The target was an HTH GntR-type domain-containing protein from Hyphomicrobiales: MSERVARGTGEPHLAEKVYNKLCQDLQDGLYAPGAKLILRDVAAEFGASLTPVRDALNRLVGERVLEMGSNRTISVPIPLAAEVREIRRIRMELEGFAAAEAASKGSAGEFADIRGDCDAYAHARRTGDARRMLEANRDFHFKVYAAARMPFLLEMIKGLWLRNGPLQYLLSRSATAPLERSDDHHGAVMRALDERDPEGARQGIRNDIDYATSDIIIALAELREKSLA

The starting design was a 76-residue minibinder: DDDDDDDEIRNLFDPDNTDPLRRYLFKIFVEGTGWEEKLERLEELLREAYANGSVSEEAYRKSMHRIRAVRAFMEN

Predicted starting complex, target first:
């Protein structure tokens, strides 16, 4: 019988599940800027029919998280210089605030988990493991922000990472840290958390964002150059 | 004085350590105001440094390429 088939009754829920998973994948840096999302391929990945996937993608286009080109191709935006400047400014304020609050409010257990991600990030960076670097970076940041105990702020930051996540993909692929560039920005944040130093945590996150953005603009400049050629 | 300036210019355009140029370009990007003039002056500095032998041909080509890519990005 059709015990395994709830698609007709579950299609609105399935579209929501696809939408949420795509948002998570974008936030997690699983799509590069300019990456094309082909309806059939996304549907296959989710084990879903085309309709709920189309609905989720169209919703993301309507929200300007994705863009639709003249040939109806849906893709991850490649941001303009002004948009990168704005993303940086907003991230510095919101994520810096969350880090400062985390330094005051977080538990020792939460800090131990964050330290684990800090170590995992450093290891992945040394071994050139881009996927693990992305995962550890994401986990580090969001565990810090969760420790702020400010769920509305956390949701605002998650929304911001719909646009920032793809930029982290570029960073993971282009970021080769020479020894003289191996500033330990995650470690500086971790030390501020351990010391319960809110302004140190704020500034540590702000420095991390600036460091990352300085590499991202080079990567975007080179990506746009290839697109125009 | 002049020797310190030459060392700073060589460091800024070092083909084996692109971090100083990256940071310089980032400051221009963040400020935004007057970026076109600042990038033009940076290109002039690089041309002068190449002409007077302070930077190699490799340093010149790599640095000029990066400066121009960033300029195009900022222009859209």

The site was mostly helical. On the target, Leu80, Ala81, Val84, Ile217, Ile218, Leu220 and Ala221 offered a nonpolar surface, bordered by charged residues such as Arg85, Arg88, Asp210, Asp215, Glu222 and Arg224. The binder met it with its second helix, bearing Arg22, Phe26, Phe29 and Val30, and its fourth, bearing His65, Arg66, Ala69 and Phe73. All structures and binding outcomes here were predictions, with no laboratory measurements behind them.

## Variant 1: positions 29, 30 and 76

Phe29Gln/Val30Asp/Asn76Leu underperformed the starting design badly in silico. The binder's Phe29 had rested against target Ala81, Val84, Arg85 and Ile217, and its Val30 against Arg88, but the polar replacements only grazed the target. Near the binder's end, position 76 traded target Leu80 for Arg224. Lost nonpolar packing was a likely cause, though no single mutation could be blamed.

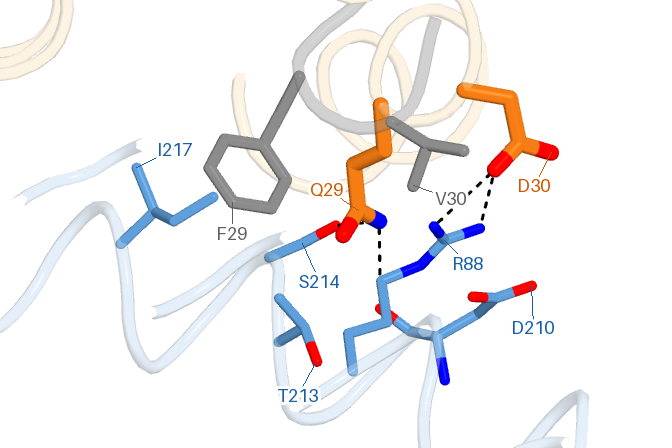
Phe29Gln/Val30Asp near target Arg88, Asp210 and Ile217, with the old binder laid onto the new pose, old side chains gray, new ones orange and target residues blue. The close-ups each come from a single predicted structure, whose polar contacts are dashed; some don't hold up in repeat predictions, and the text doesn't count them.

## Variant 2: position 73

Phe73Tyr left predicted binding about the same. The ring stayed against target Leu80, Ala81, Leu220 and Ala221, reached Arg224, and gained a hydrogen bond to the backbone of Pro79. It left Ile217, however, and binder Arg66 lost its salt bridge to target Glu222, so gains and losses may have cancelled.

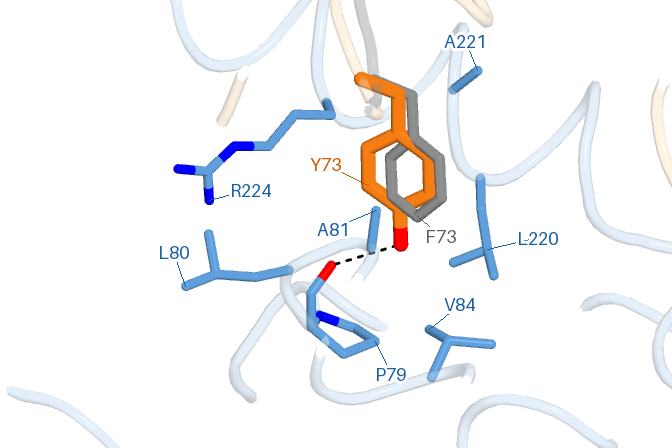
Phe73Tyr with target Pro79, Leu80, Ala81, Leu220, Ala221 and Arg224.

## Variant 3: positions 26, 29 and 69

With Phe26Tyr/Phe29Leu/Ala69Val, predicted binding was far weaker. No reliable pose emerged, so only the old contacts offered clues. Binder Phe26 had lain on target Asp210, Thr213, Ser214 and Ile217, and Ala69 on Ala221. Enlarging both while shrinking Phe29 may have spoiled the fit.

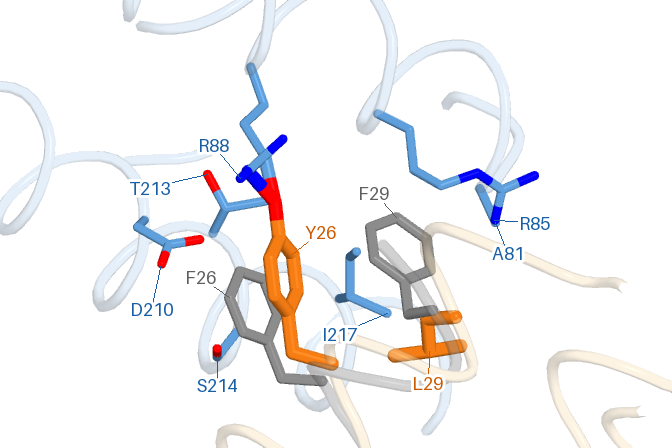
Phe26Tyr and Phe29Leu with target Ala81, Arg85, Arg88, Asp210 and Ile217.

## Variant 4: position 30

Val30Ile made no appreciable difference in silico. Both side chains leaned on target Arg88, and the extra carbon found no new partner. The starting design remained the best design so far.

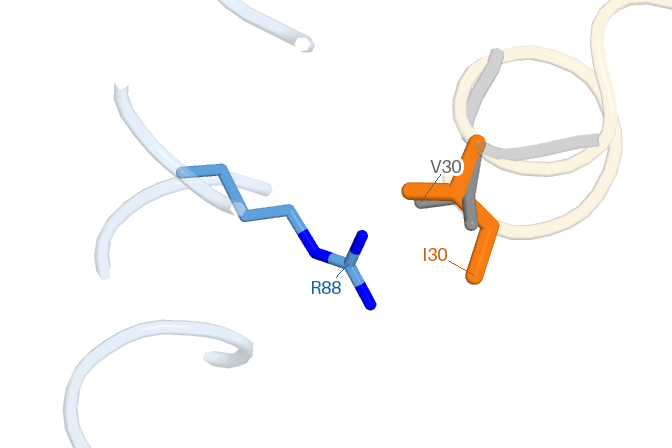
Val30Ile beside target Arg88.

## Variant 5: position 73

Phe73Val gave much weaker predicted binding. Valine still touched target Ile217, Leu220 and Ala221 but fell short of Leu80 and Ala81, and binder Arg22 and Arg66 each lost a polar bond. Since both phenylalanine and tyrosine spanned these two stretches of the target, a ring's reach appeared to matter.

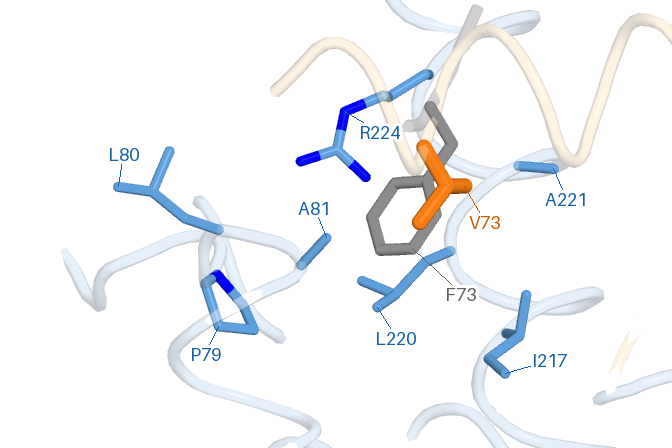
Phe73Val with target Leu80, Ala81, Ile217, Leu220 and Ala221.

## Variant 6: position 29

Phe29Ala underperformed by a wide margin in silico, and the binder could not be placed with confidence. A methyl group presumably could not cover the surface that the ring had filled among target Ala81, Val84, Arg85 and Ile217.

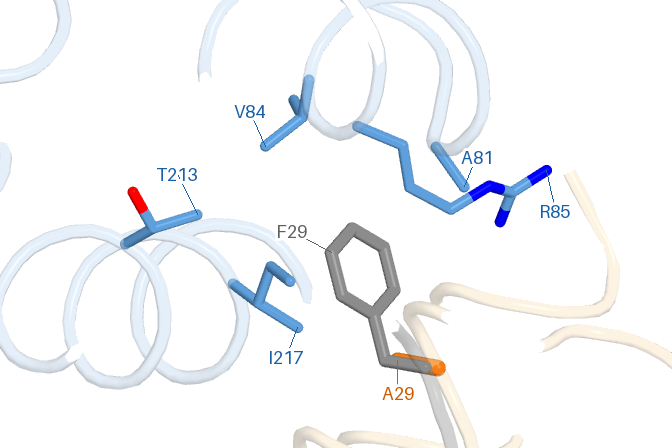
Phe29Ala with target Ala81, Val84, Arg85 and Ile217.

## Variant 7: position 66

Predicted binding was weaker with Arg66His. The shorter, mostly neutral histidine kept the contact with target Ile218 but not the salt bridge to Glu222, while binder Arg22 lost its hydrogen bond to target Ser214. Variant 2 had shed the same salt bridge without penalty, so that loss was probably not the whole explanation.

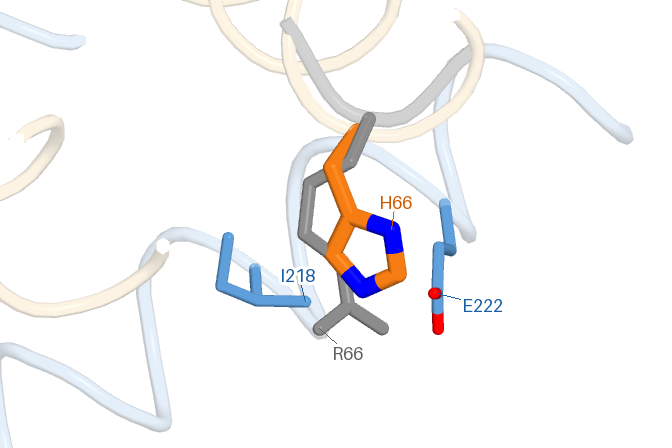
Arg66His with target Ile218 and Glu222.

## Variant 8: positions 26, 30 and 73

Phe26Tyr/Val30Thr/Phe73His fell far behind the starting design in silico. No dependable pose was found. Each mutation put a polar group on a nonpolar interface side chain, which may have made burial costlier, but their shares could not be separated.

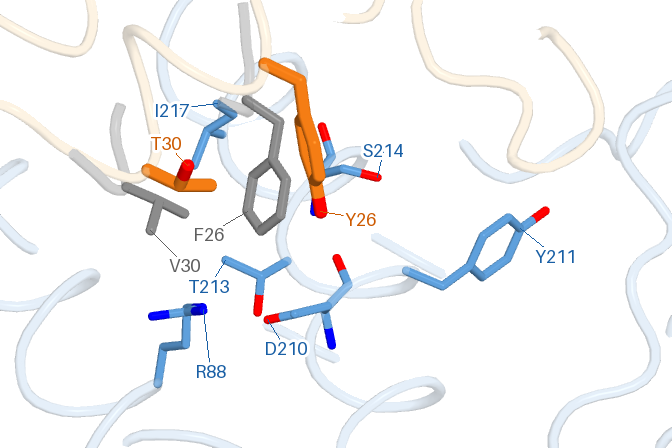
Phe26Tyr and Val30Thr near target Arg88, Asp210, Ser214 and Ile217, with the variant laid onto the earlier design's pose.

## Variant 9: positions 66, 73 and 76

Arg66Lys/Phe73Tyr/Asn76Glu outperformed the starting design in silico and became the best design so far. Binder Tyr73 again hydrogen-bonded to the backbone of target Pro79, and Glu76 formed a salt bridge with Arg224, where asparagine had simply touched Leu80. Lys66 kept the packing on target Ile218 without bridging to Glu222. Tyrosine alone had been neutral, so the new charge pair was a plausible contributor, though it was never tested separately.

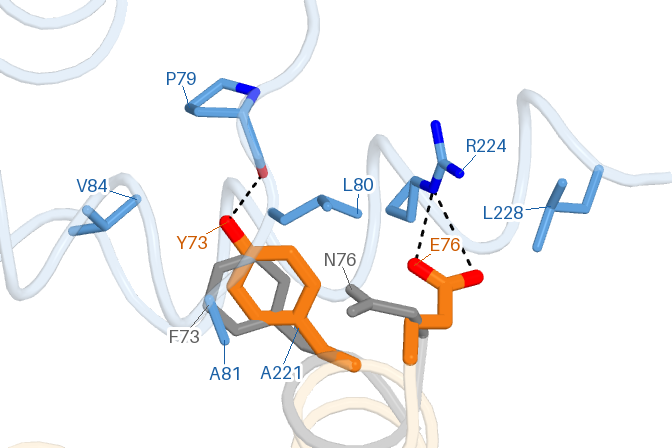
Phe73Tyr and Asn76Glu with target Pro79, Leu80, Ala81, Ala221 and Arg224.

## Variant 10: position 25

Leu25Val strengthened predicted binding further and was carried forward. Valine lay on target Ile218, as leucine had. Around it, binder Leu21 reached Ile218 and Lys66 bridged to Glu222, although Arg22 let go of Ser214. The smaller side chain may have let its neighbors settle more favorably.

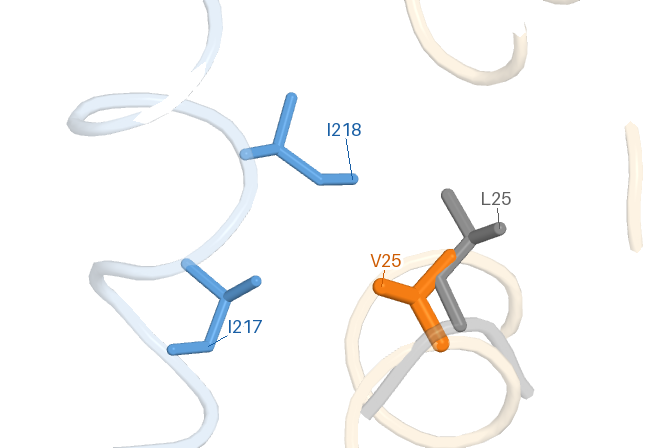
Leu25Val with target Ile217 and Ile218.

## Variant 11: position 35

Trp35Arg outperformed its parent in silico, making it the new best design so far. Tryptophan, on the binder's third helix, had made no lasting target contact. Arginine packed against target Arg85, and binder Val25 gained Ile217. Arginines can stack despite their like charges, but the contacts did not clearly explain the gain.

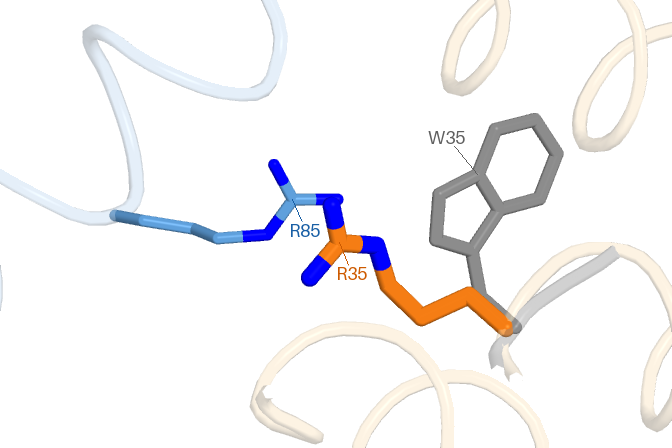
Trp35Arg beside target Arg85.

## Variant 12: position 29

Phe29Ile made predicted binding far weaker than in the best design so far, leaving no trustworthy pose. Nonpolar character was apparently not enough: a branched side chain probably could not match the flat ring's fit against target Ala81, Val84, Arg85 and Ile217.

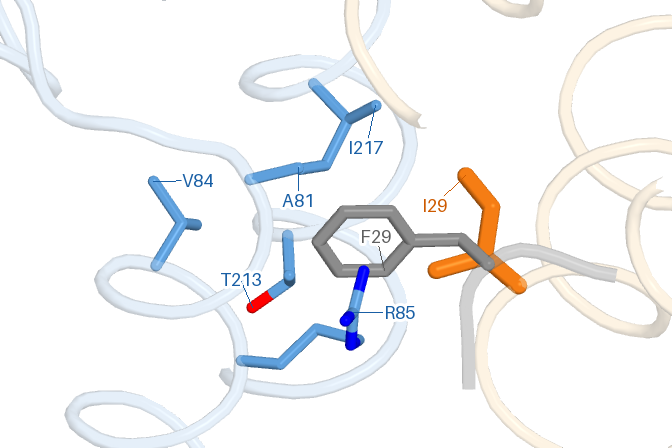
Phe29Ile with target Ala81, Val84, Arg85 and Ile217.

## Variant 13: positions 23, 26 and 72

Arg23Met/Phe26Leu/Ala72Arg underperformed severely in silico. Binder Arg23 had by now been hydrogen-bonding to target Ser214, whereas methionine lay on Asp210 and Tyr211. Leu26 lost the ring's contact with target Arg88. Arg72 added a salt bridge to target Glu225, which evidently did not compensate.

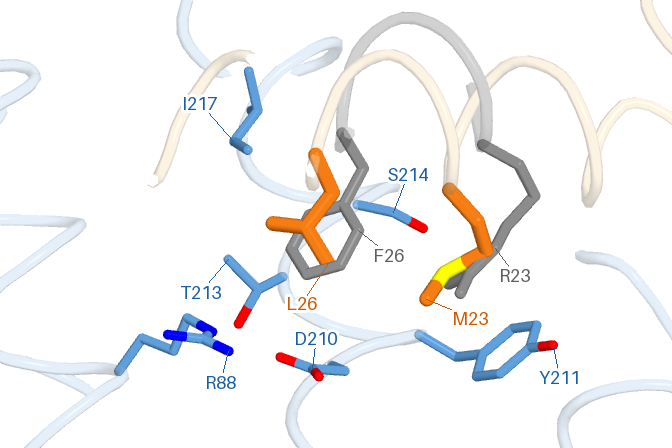
Phe26Leu and Arg23Met with target Arg88, Asp210, Tyr211 and Ser214.

## Variant 14: positions 23, 26 and 62

Predicted binding also dropped sharply with Arg23Met/Phe26Leu/Lys62Trp. Binder Trp62 reached target Pro178, where lysine had had no stable partner, but the Ser214 hydrogen bond and the Arg88 contact vanished as before. The repeated pattern cast suspicion on the two shared mutations.

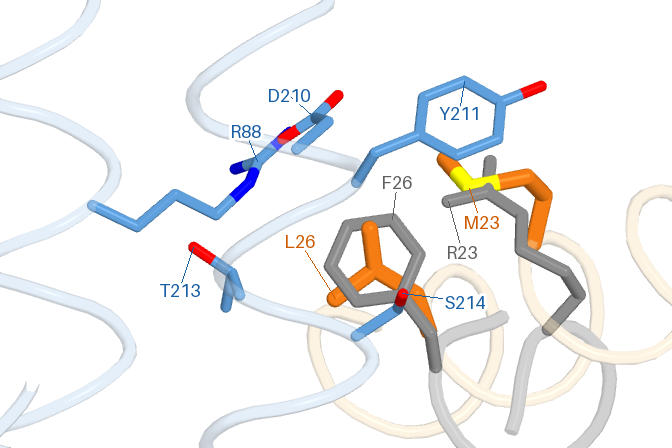
Phe26Leu and Arg23Met with target Arg88, Asp210, Tyr211, Thr213 and Ser214.

## Variant 15: positions 17, 35 and 70

Asn17Gly/Arg35Ile/Val70Ile performed far worse in silico, with no credible pose. Binder Asn17 had sat in a loop without steady target contact, Arg35 against target Arg85, and Val70 against Ile218. A looser loop, a lost arginine contact or crowding at Ile218 could each have contributed.

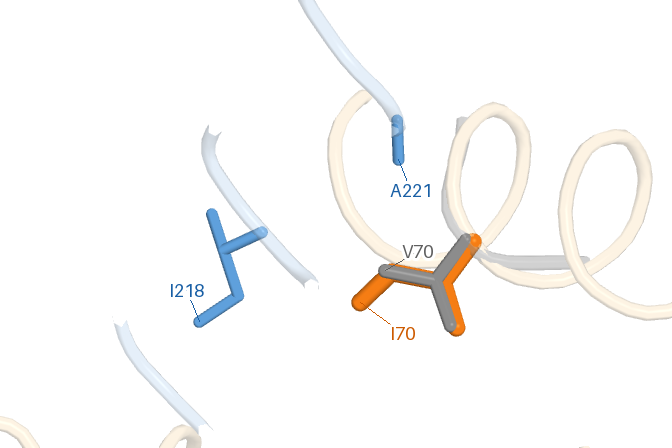
Val70Ile with target Ile218 and Ala221.

## Variant 16: positions 22, 25 and 29

For Arg22Glu/Val25Ser/Phe29Tyr, predicted binding was much weaker, and the pose was unresolved. Binder Arg22 had bridged to target Asp215 and hydrogen-bonded to the backbone of Thr176, so glutamate would be expected to meet repulsion. The other mutations brought hydroxyls toward nonpolar surface around target Ile217, another possible cost.

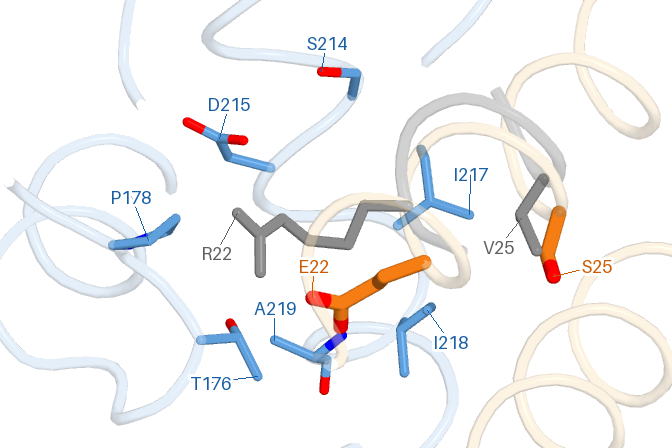
Arg22Glu and Val25Ser near target Thr176, Asp215, Ile217 and Ile218, with the variant laid onto the earlier design's pose.

## Variant 17: position 23

Arg23Met alone underperformed in silico, though less than in variants 13 and 14. Methionine only brushed target Ser214, and binder Arg22 took over the hydrogen bond. Binder Leu21 and Val25 lost their contacts with Ile218 and Ile217, respectively. Arg23 thus seemed to help seat the helix, and the milder loss suggested that Phe26Leu had added to the earlier damage.

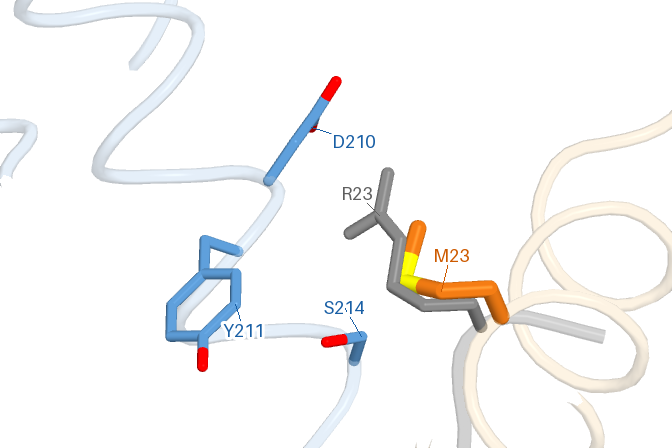
Arg23Met with target Asp210, Tyr211 and Ser214.

## Variant 18: position 26

Phe26Tyr by itself greatly weakened predicted binding. Tyrosine formed hydrogen bonds to target Arg88 and Asp210, but the pose shifted, and binder Leu21 came off Ile218 and Val25 off Ile217. Accommodating the hydroxyl apparently cost more in packing than the new bonds repaid.

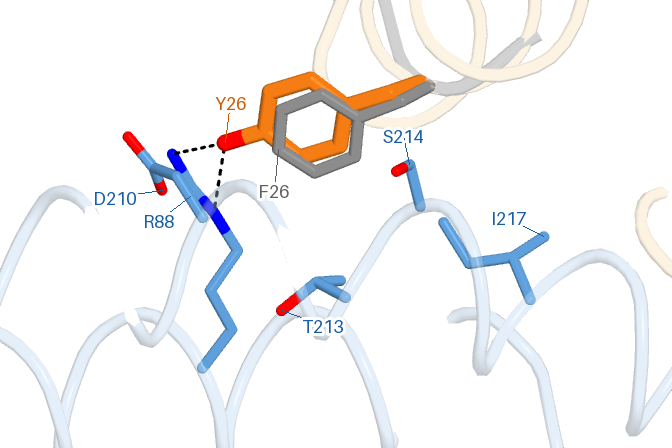
Phe26Tyr with target Arg88, Asp210, Thr213, Ser214 and Ile217.

## The overall best design

Variant 11, carrying Leu25Val/Trp35Arg/Arg66Lys/Phe73Tyr/Asn76Glu, was the best overall. It far outperformed the start in silico, and its interface was predicted with confidence.

Its sequence was: DDDDDDDEIRNLFDPDNTDPLRRYVFKIFVEGTGREEKLERLEELLREAYANGSVSEEAYRKSMHKIRAVRAYMEE

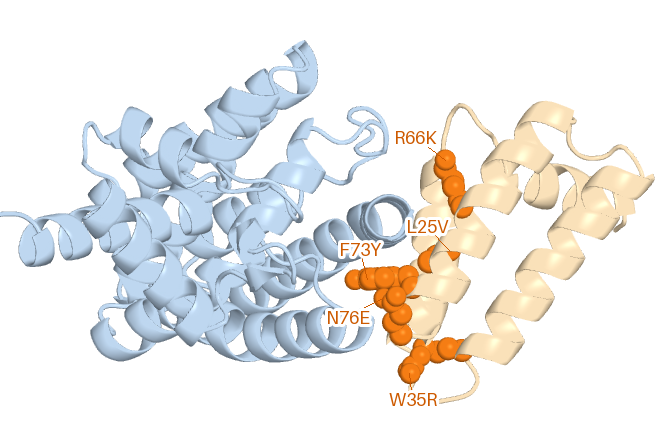
The final complex, with the target pale blue, the binder pale orange and side chains that differ from the start as orange spheres.

## What this target wanted

The predictions favored three aromatic anchors on the binder. These were Phe26 against target Asp210, Thr213 and Ser214, Phe29 against Ala81, Val84, Arg85 and Ile217, and phenylalanine or tyrosine at 73, spanning Leu80 to Ala221. Valine was preferred to leucine at binder position 25, beside target Ile217 and Ile218, while position 30 accepted valine or isoleucine.

Around that core, the best design paired binder Arg22 with target Asp215, Arg23 with Ser214, Lys66 with Glu222 and Glu76 with Arg224. Arginine was also favored over tryptophan at 35, for less obvious reasons.

The predictions argued against replacing Phe29, adding a hydroxyl at 26, shrinking 73 to valine, or placing methionine at 23 or histidine at 66. New hydrogen bonds and salt bridges did not rescue variants in which the central packing had slipped.